Minibinder design against a phage RecA-dependent nuclease

The target is a RecA-dependent recombination enhancement nuclease from an unclassified Caudoviricetes phage, possibly a single domain of it, with this sequence: MSIDYSTFAFPKGSPKIKKKVQIKNKTNKLAYKEKKRESILTDNMERCYICGSKKCDIHEIFGGCRRQKSIEHKLVIPVCRHDHSNIRNFENWLHKTAQKKFEETHTREEFIKEFGKSFI

The starting design is a 75-residue minibinder with this sequence: NEELLEEIREIIEEFDELPPEDEFESSPKITRFFKEFYELVQEGGIEDEEELRQILKLMRSIMERYRSKREKKRQ

Structure prediction before any mutation:
């Protein structure tokens, strides 16, 4: 007999392997936190990207209306309180570094579409 | 500017020679940060002399902050 059980007269009560729809129940906050904790710019989210200090906050490299796009594309870095207070001094450099990294896997045109202009 | 590139290279060498961190990370991440900047300048990605000088000033500020905190830890 070469007939597989899934094709006829077999009771159909078994084939619904429903993965539980858990996406809405608890993952909105978890997914948001996981997006913020990953970066394409560094593997170490525990140390300040600029000076290496502990106790960091997460900084989105492109802010304002582009903040969610920064999170989406993992263009975030850990920054200590001191450097975060002075982040404006690093912004031009950070914008260029982030664009260079994004463009390793995207075109310049895709970057401009997502972030509004080219910084390079 | 070739002179600014040489200053950047010298700062990178100073960071490479710093002892590994203790409670302050002097450290490979700062050196990588500066090396990535140096490469961007070499590729023509930063041509504005004033921007280059501002970045050099920031690099020096980071070095002084490390040295100051290291001296404080010894006390």
């Amino acid at each position: 007999m070469s007939i597989d059980y899934s094709t006829f007269a077999f009771p159909k009560g078994s084939p619904k392997i429903k993965k539980k729809v858990q996406i809405k129940n608890k993952t909105n906050k978890l997914a948001y936190k996981e997006k913020k904790r990953e970066s394409i710019l560094t593997d170490n989210m525990e140390r300040c990207y600029i000076c290496g200090s502990k106790k960091c906050d997460i900084h989105e490299i492109f802010g304002g209306c582009r903040r969610q796009k920064s999170i989406e594309h993992k263009l975030v870095i850990p920054v200590c309180r001191h450097d975060h207070s002075n982040i404006r001094n690093f912004e031009n450099w950070l914008h260029k570094t982030a664009q260079k990294k994004f463009e390793e896997t995207h075109t310049r045109e895709e970057f401009i579409k997502e972030f509004g202009k080219s910084f390079i | 500017n070739e002179e600014l590139l040489e200053e950047i290279r010298e700062i990178i060498e100073e960071f490479d020679e710093l002892p590994p961190e203790d409670e302050f990370e002097s450290s490979p991440k700062i050196t990588r940060f500066f090396k990535e900047f140096y490469e961007l300048v070499q590729e023509g990605g930063i041509e504005d002399e004033e921007e280059l000088r501002q970045i050099l000033k920031l690099m020096r500020s980071i070095m002084e902050r490390y040295r100051s905190k290291r001296e404080k830890k010894r006390q």

The site on the target has a loop part, made of N44, the stretch R47, C48, Y49, I50, C51, G52 and S53, and C80. It also has a helical part, made of H82, D83, N86, N89, F90, N92, W93, K96, T97 and K100. All structures here, and all gains, losses and ties, are estimated by computation and not measured.

Each variant is built on the best design so far and compared with it. Mutations always refer to the binder. At first the comparison is with the starting design, which the calculation cannot place reliably on the target.

1. E43Y/R65S is disfavored by the calculation. It replaces an acid in binder helix 2 with an aromatic residue, and a long basic side chain in helix 3 with a short polar one. The binder has no dependable placement before or after, so no contact explains the result, and the two mutations cannot be judged separately. Both are dropped.

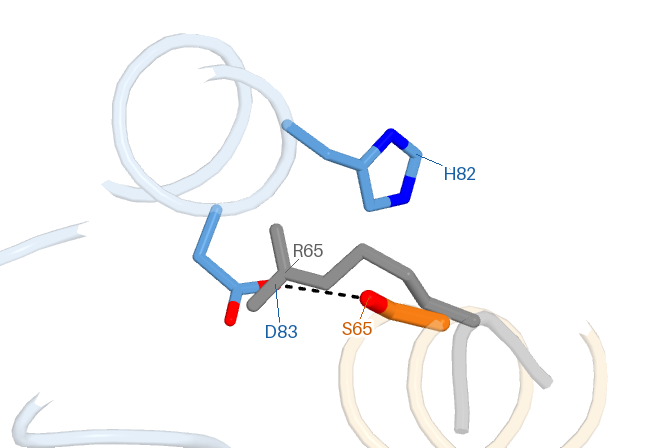
R65S near target H82 and D83, with the old binder laid onto the new pose; in the close-ups the old side chain is gray, the new one orange and target residues blue. The close-ups each come from a single predicted structure, whose polar contacts are dashed; the text follows the consensus of the predictions, so the two can differ.

2. Q54L leaves the score about where it was. Leucine removes an amide from helix 3 and offers a hydrophobic surface of similar size, but the binder's position remains uncertain. Q54 is kept.

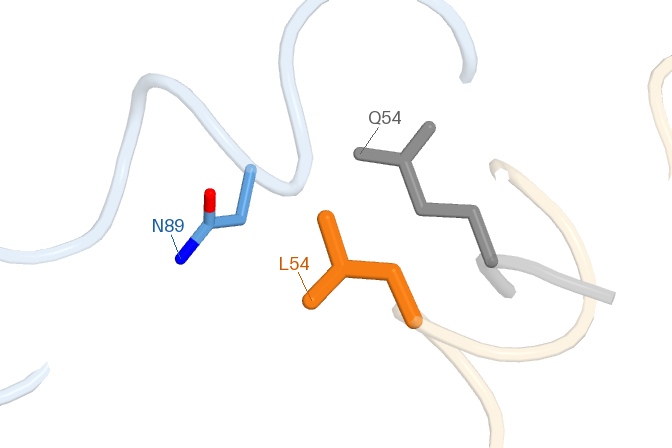
Q54L, shown with target N89.

3. F37W/I62M has a neutral predicted effect. The ring at position 37 in helix 2 grows, and a branched side chain in helix 3 becomes a flexible one. Both positions stay hydrophobic, and no convincing arrangement with the target emerges. The starting design remains the best so far.

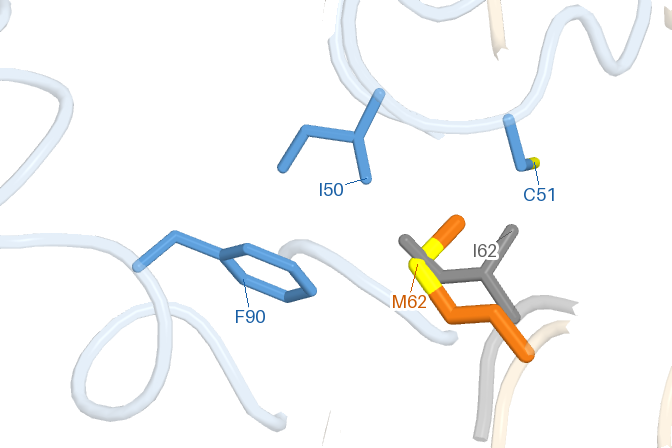
I62M, shown with target I50, C51 and F90.

4. E43P is predicted to destabilize the complex. Proline lacks the backbone NH that a helix uses for hydrogen bonding, so it may disturb helix 2. Both variants that remove E43 fare worse, which could also mean that the acid is useful, although the models are too uncertain to show a partner for it. E43 stays.

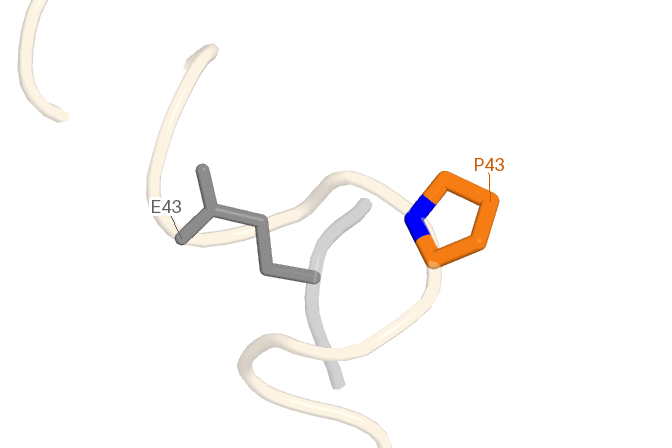
E43P, with the old binder laid onto the new pose and no target residue close enough to draw.

5. E23I/E25F is inferior by the score. Two acids in the loop before helix 2 become hydrophobic, and the binder still finds no clear seat. Losing negative charge may be unhelpful against a target rich in lysine and arginine, but no contact supports that inference. Neither mutation is kept.

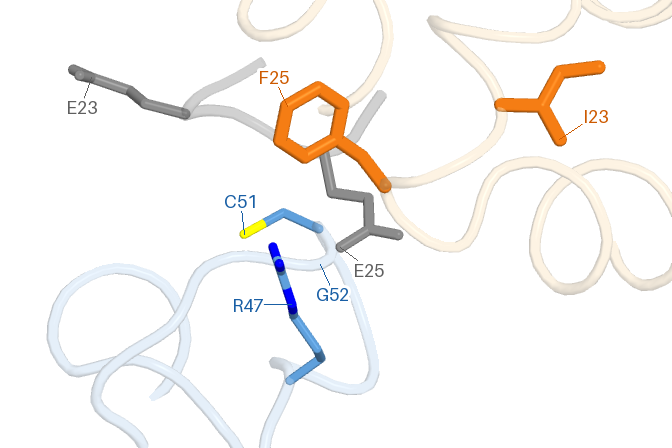
E23I and E25F, shown with target R47, C51 and G52.

6. G45M makes no appreciable difference to the calculation. It adds a long nonpolar side chain to the loop between helices 2 and 3, where glycine allows unusual backbone angles. The docking stays unresolved, and the mutation is set aside.

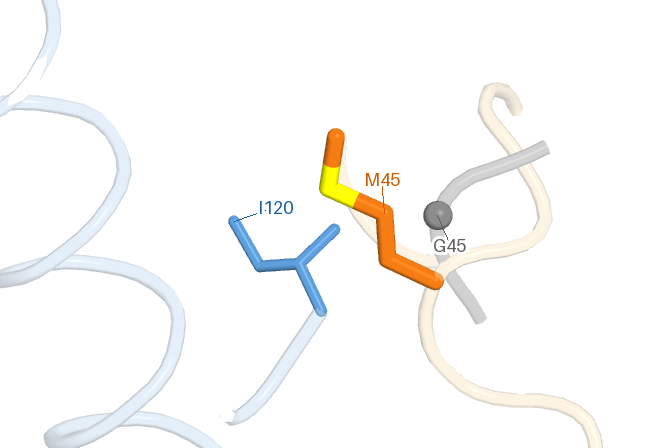
G45M, shown with target I120.

7. For E51L, the predicted effect is negative. Leucine suits a helix, but it cannot form the side-chain hydrogen bonds available to glutamate at this position in helix 3. Neither model is reliable enough to show whether that matters, and E51 is retained.

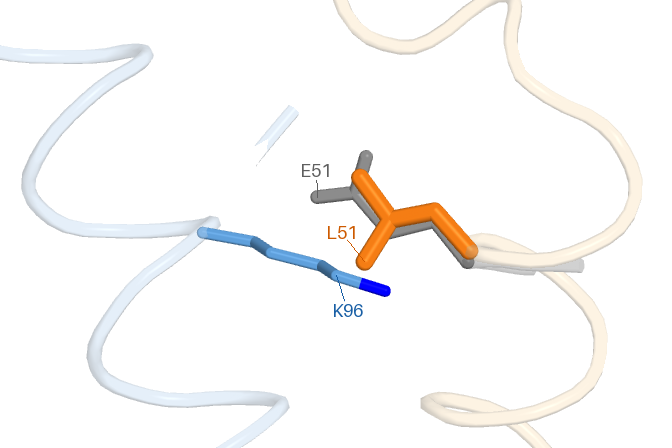
E51L near target K96, with the old binder laid onto the new pose.

8. G45Q scores about the same as the starting design. A polar side chain in this loop does no more than the nonpolar methionine did, and the binder's placement is still in doubt. Glycine stays.

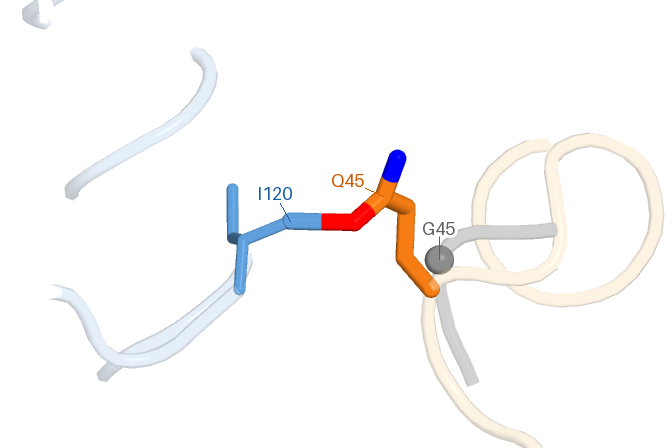
G45Q, shown with target I120.

9. R65P is disfavored by the calculation. A proline within helix 3 could kink it, but the earlier variant carrying serine here also fared worse, so loss of the arginine is another possible cause. There are no trustworthy contacts to decide between these readings. The mutation is discarded.

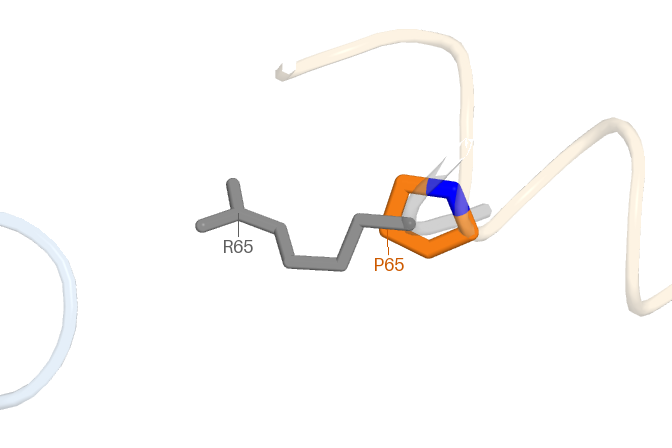
R65P, with the old binder laid onto the new pose and no target residue within drawing range.

10. K29A is predicted to stabilize the complex by a large margin. The binder now takes up a defined position, with A29, early in helix 2, lightly brushing the target loop from C48 to G52. Alanine contributes little contact itself, so the gain probably comes from removing lysine, whose long, charged side chain may keep the helix away from this largely uncharged stretch. This variant becomes the best design so far.

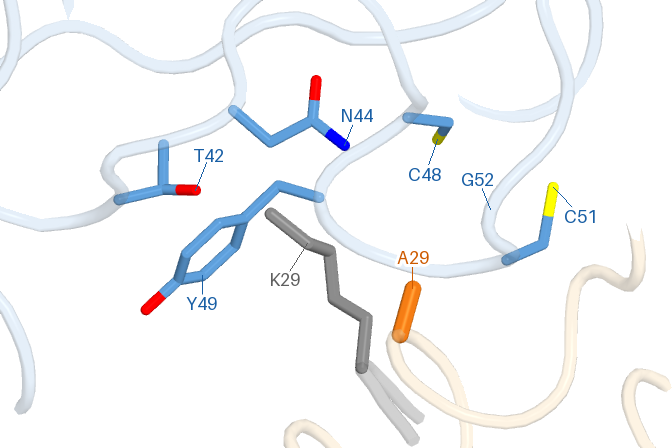
K29A, shown with target T42, N44, C48, Y49, C51 and G52.

11. K69L is neutral by the score. Neither lysine nor leucine at this position, late in helix 3, makes a lasting contact with the target. Removing a lysine evidently offers no general benefit, and its location seems to be what counts. K69 is kept.

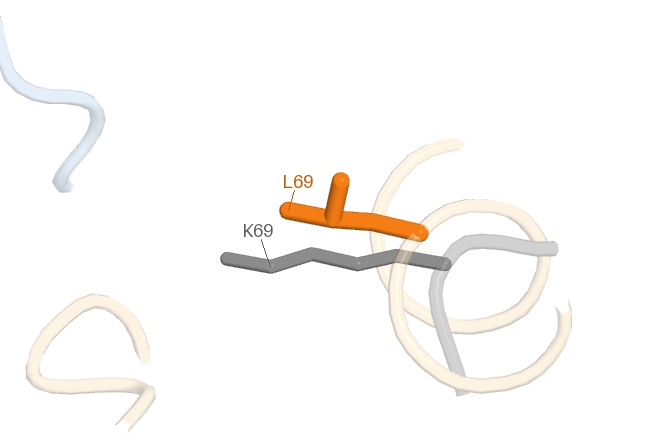
K69L, with no target residue near enough to be drawn.

12. R32K/F37Y is predicted to destabilize the complex. In helix 2, R32 lies against target Y49 and hydrogen bonds to its backbone, whereas K32 holds no steady contact. Y37 rests on target W93 as F37 did. The binder shifts, losing the contacts of S26 with target G52, F33 with F90 and E51 with N92. In exchange, binder I30 reaches I50, L58 reaches W93, and the E23 backbone hydrogen bonds to R47. Lysine keeps the charge but lacks arginine's flat guanidinium group, a plausible cause of the decline, though the added hydroxyl at position 37 may share in it. Both mutations are dropped.

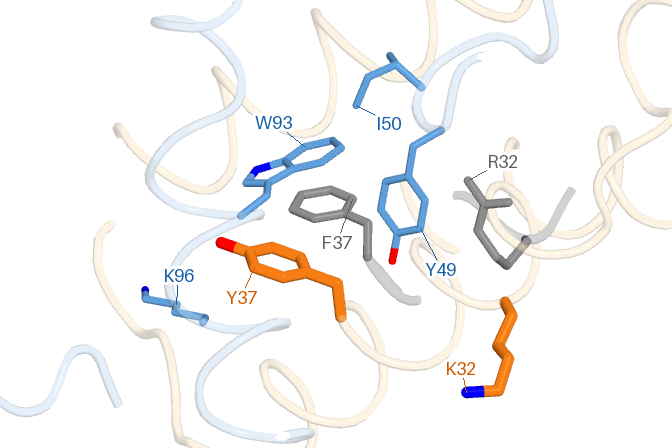
R32K and F37Y, shown with target Y49, I50, W93 and K96.

13. L40M leaves the predicted stability essentially unchanged. L40 in helix 2 sits against target K96, and the longer methionine touches T97 as well. Elsewhere, binder I62 loses contact with target F90, so the small gain and loss may cancel. Methionine is not carried forward.

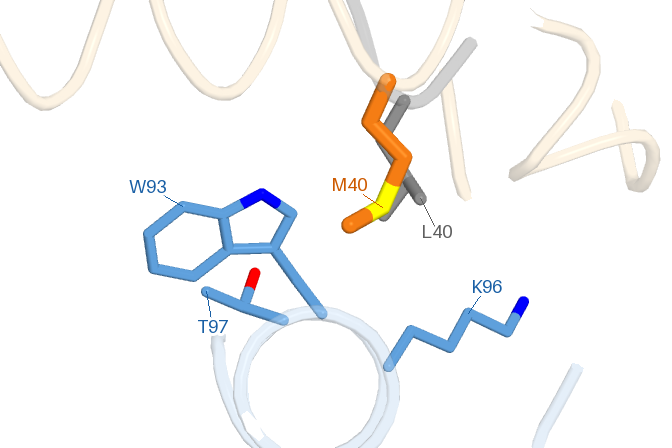
L40M, shown with target W93, K96 and T97.

14. L40Y/I62V is superior by the score. Y40 keeps the contact with target K96 and adds W93, and its broad ring is well suited to lying against both an indole and the aliphatic part of a lysine. In helix 3, I62 touched target I50 and F90, while the smaller V62 meets C51. The binder moves, and the backbone hydrogen bond from its F24 to target R47 is lost. Either mutation could account for the gain, and both enter the best design so far.

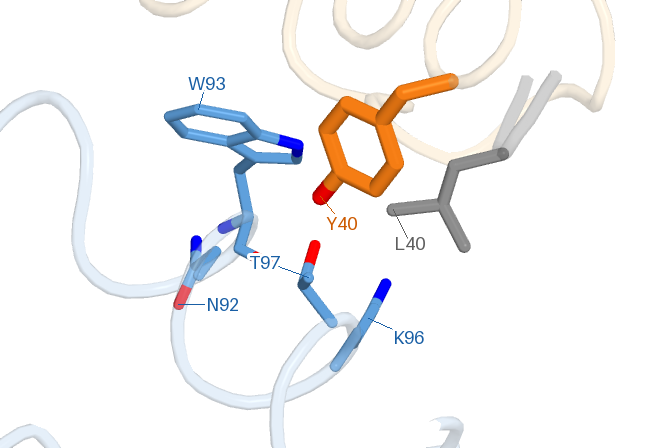
L40Y, shown with target N92, W93, K96 and T97.

15. F37M is strongly favored by the calculation. Methionine contacts target W93 just as phenylalanine did, but the binder settles differently around it. Binder E36 now lies against target Y49, Q54 against F90 and L58 against I50. The contacts of binder F33 with F90, Y40 with K96 and L58 with N89 disappear. A slim, flexible side chain may let the helices fit around W93 better than a rigid ring does, which agrees with the lack of gain from the variants carrying tryptophan or tyrosine here. M37 is carried forward.

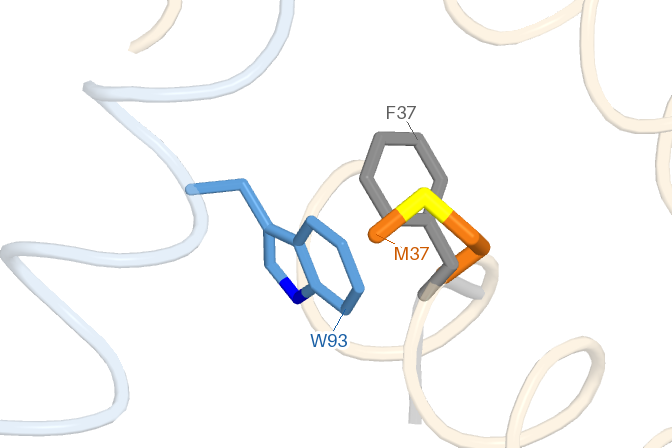
F37M beside target W93, with the old binder laid onto the new pose.

16. D22V/E51V has a negative predicted effect. Loop position 22 has no persistent contact as either aspartate or valine. E51, however, touches target N92 and hydrogen bonds to it, and valine does neither. As the binder shifts, Y40 loses a hydrogen bond to the backbone of target W93 and V62 loses contact with I50, while E25 gains contact with R47. Since E51L alone was also disfavored, loss of the polar side chain at position 51 is the likelier cause. Both acids stay.

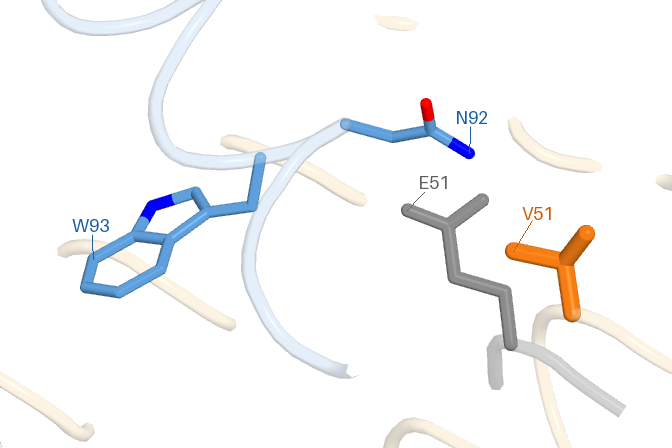
E51V, shown with target N92 and W93.

17. E25D/A29I is predicted to stabilize the complex. The shorter D25 gives up the salt bridge that E25 made with target R47 and only grazes that residue. I29 sits firmly against target R47, Y49 and G52, where alanine made only light contact with the loop. Binder S26 gains hydrogen bonds to R47 and to the G52 backbone, and Y40 gains contact with N92. Binder E51 loses its packing against N92, V62 its contact with I50, and R65 its hydrogen bond to H82. Position 29 thus has room for more than alanine, which suggests that lysine's problem was its charge or reach. The two mutations are not tested separately, and both are kept.

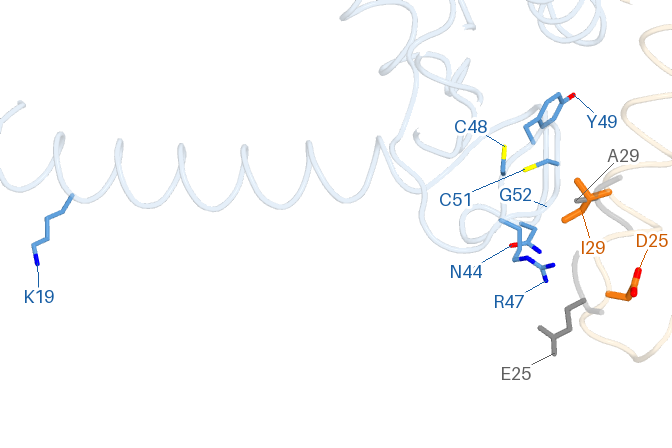
A29I and E25D, shown with target K19, N44, R47, C48, Y49, C51 and G52.

18. K35R produces no real change in the score. Although position 35 is in helix 2 among residues that meet the target, neither basic side chain makes a sustained contact. K35 is retained.

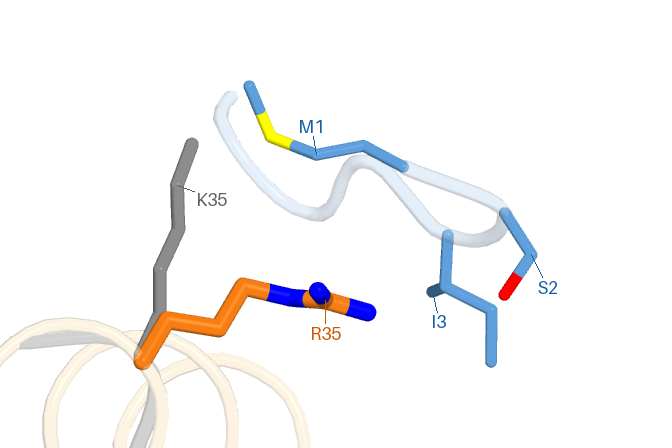
K35R near target M1, S2 and I3, with the old binder laid onto the new pose.

The best design overall is variant 17, which differs from the start by E25D/K29I/F37M/L40Y/I62V. It is far superior to the start by the score, and its interface is predicted with confidence. Its sequence is: NEELLEEIREIIEEFDELPPEDEFDSSPIITRFFKEMYEYVQEGGIEDEEELRQILKLMRSVMERYRSKREKKRQ

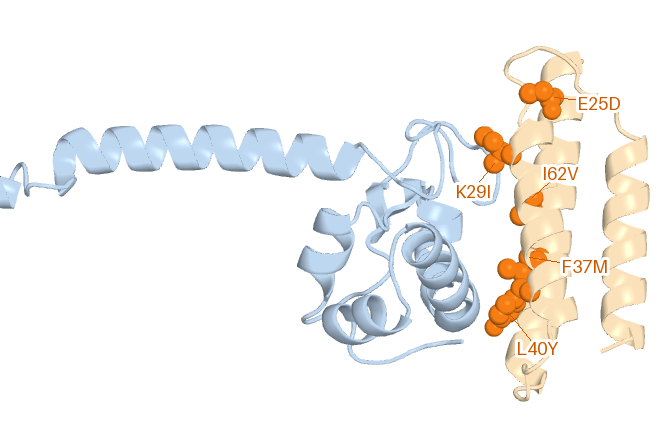
The whole final complex, with the target in pale blue, the binder in pale orange and the side chains that differ from the start as orange spheres.

Against this target, the predictions favor a binder whose helices cover both the R47–G52 loop and the helical surface around F90 and W93. At the loop, they favor a nonpolar residue at binder position 29, with isoleucine lying against target R47, Y49 and G52. Hydrogen bonds surround it in the final model: the binder's F24 backbone and S26 engage R47, S26 also engages the G52 backbone, and R32 and E36 engage Y49.

The middle of the modelled interface calls for hydrophobic side chains. The favored design has flexible M37 on target W93 and aromatic Y40 across N92, W93 and K96. Binder F33 covers target I50 and W93, I55 and L58 meet F90, L58 also meets I50, and I30 and V62 touch C51. Positions 30, 33, 55 and 58 were never varied, so their support comes from the model alone.

At the edges, the predictions favor keeping polar and charged residues. Binder E43 forms a salt bridge with target K100, and R65 forms one with D83 while resting on H82. Binder E51 hydrogen bonds to target N92, and Q54 to N89.

The calculations argue against lysine at position 29, an aromatic ring in place of M37, a hydrophobic residue at 51 and proline at 43 or 65. With less certainty, since the evidence comes from paired mutations, they also disfavor lysine at 32 and hydrophobic replacements for the loop acids at 23 and 25. The substitutions tried at positions 35, 45 and 69 bring no predicted benefit.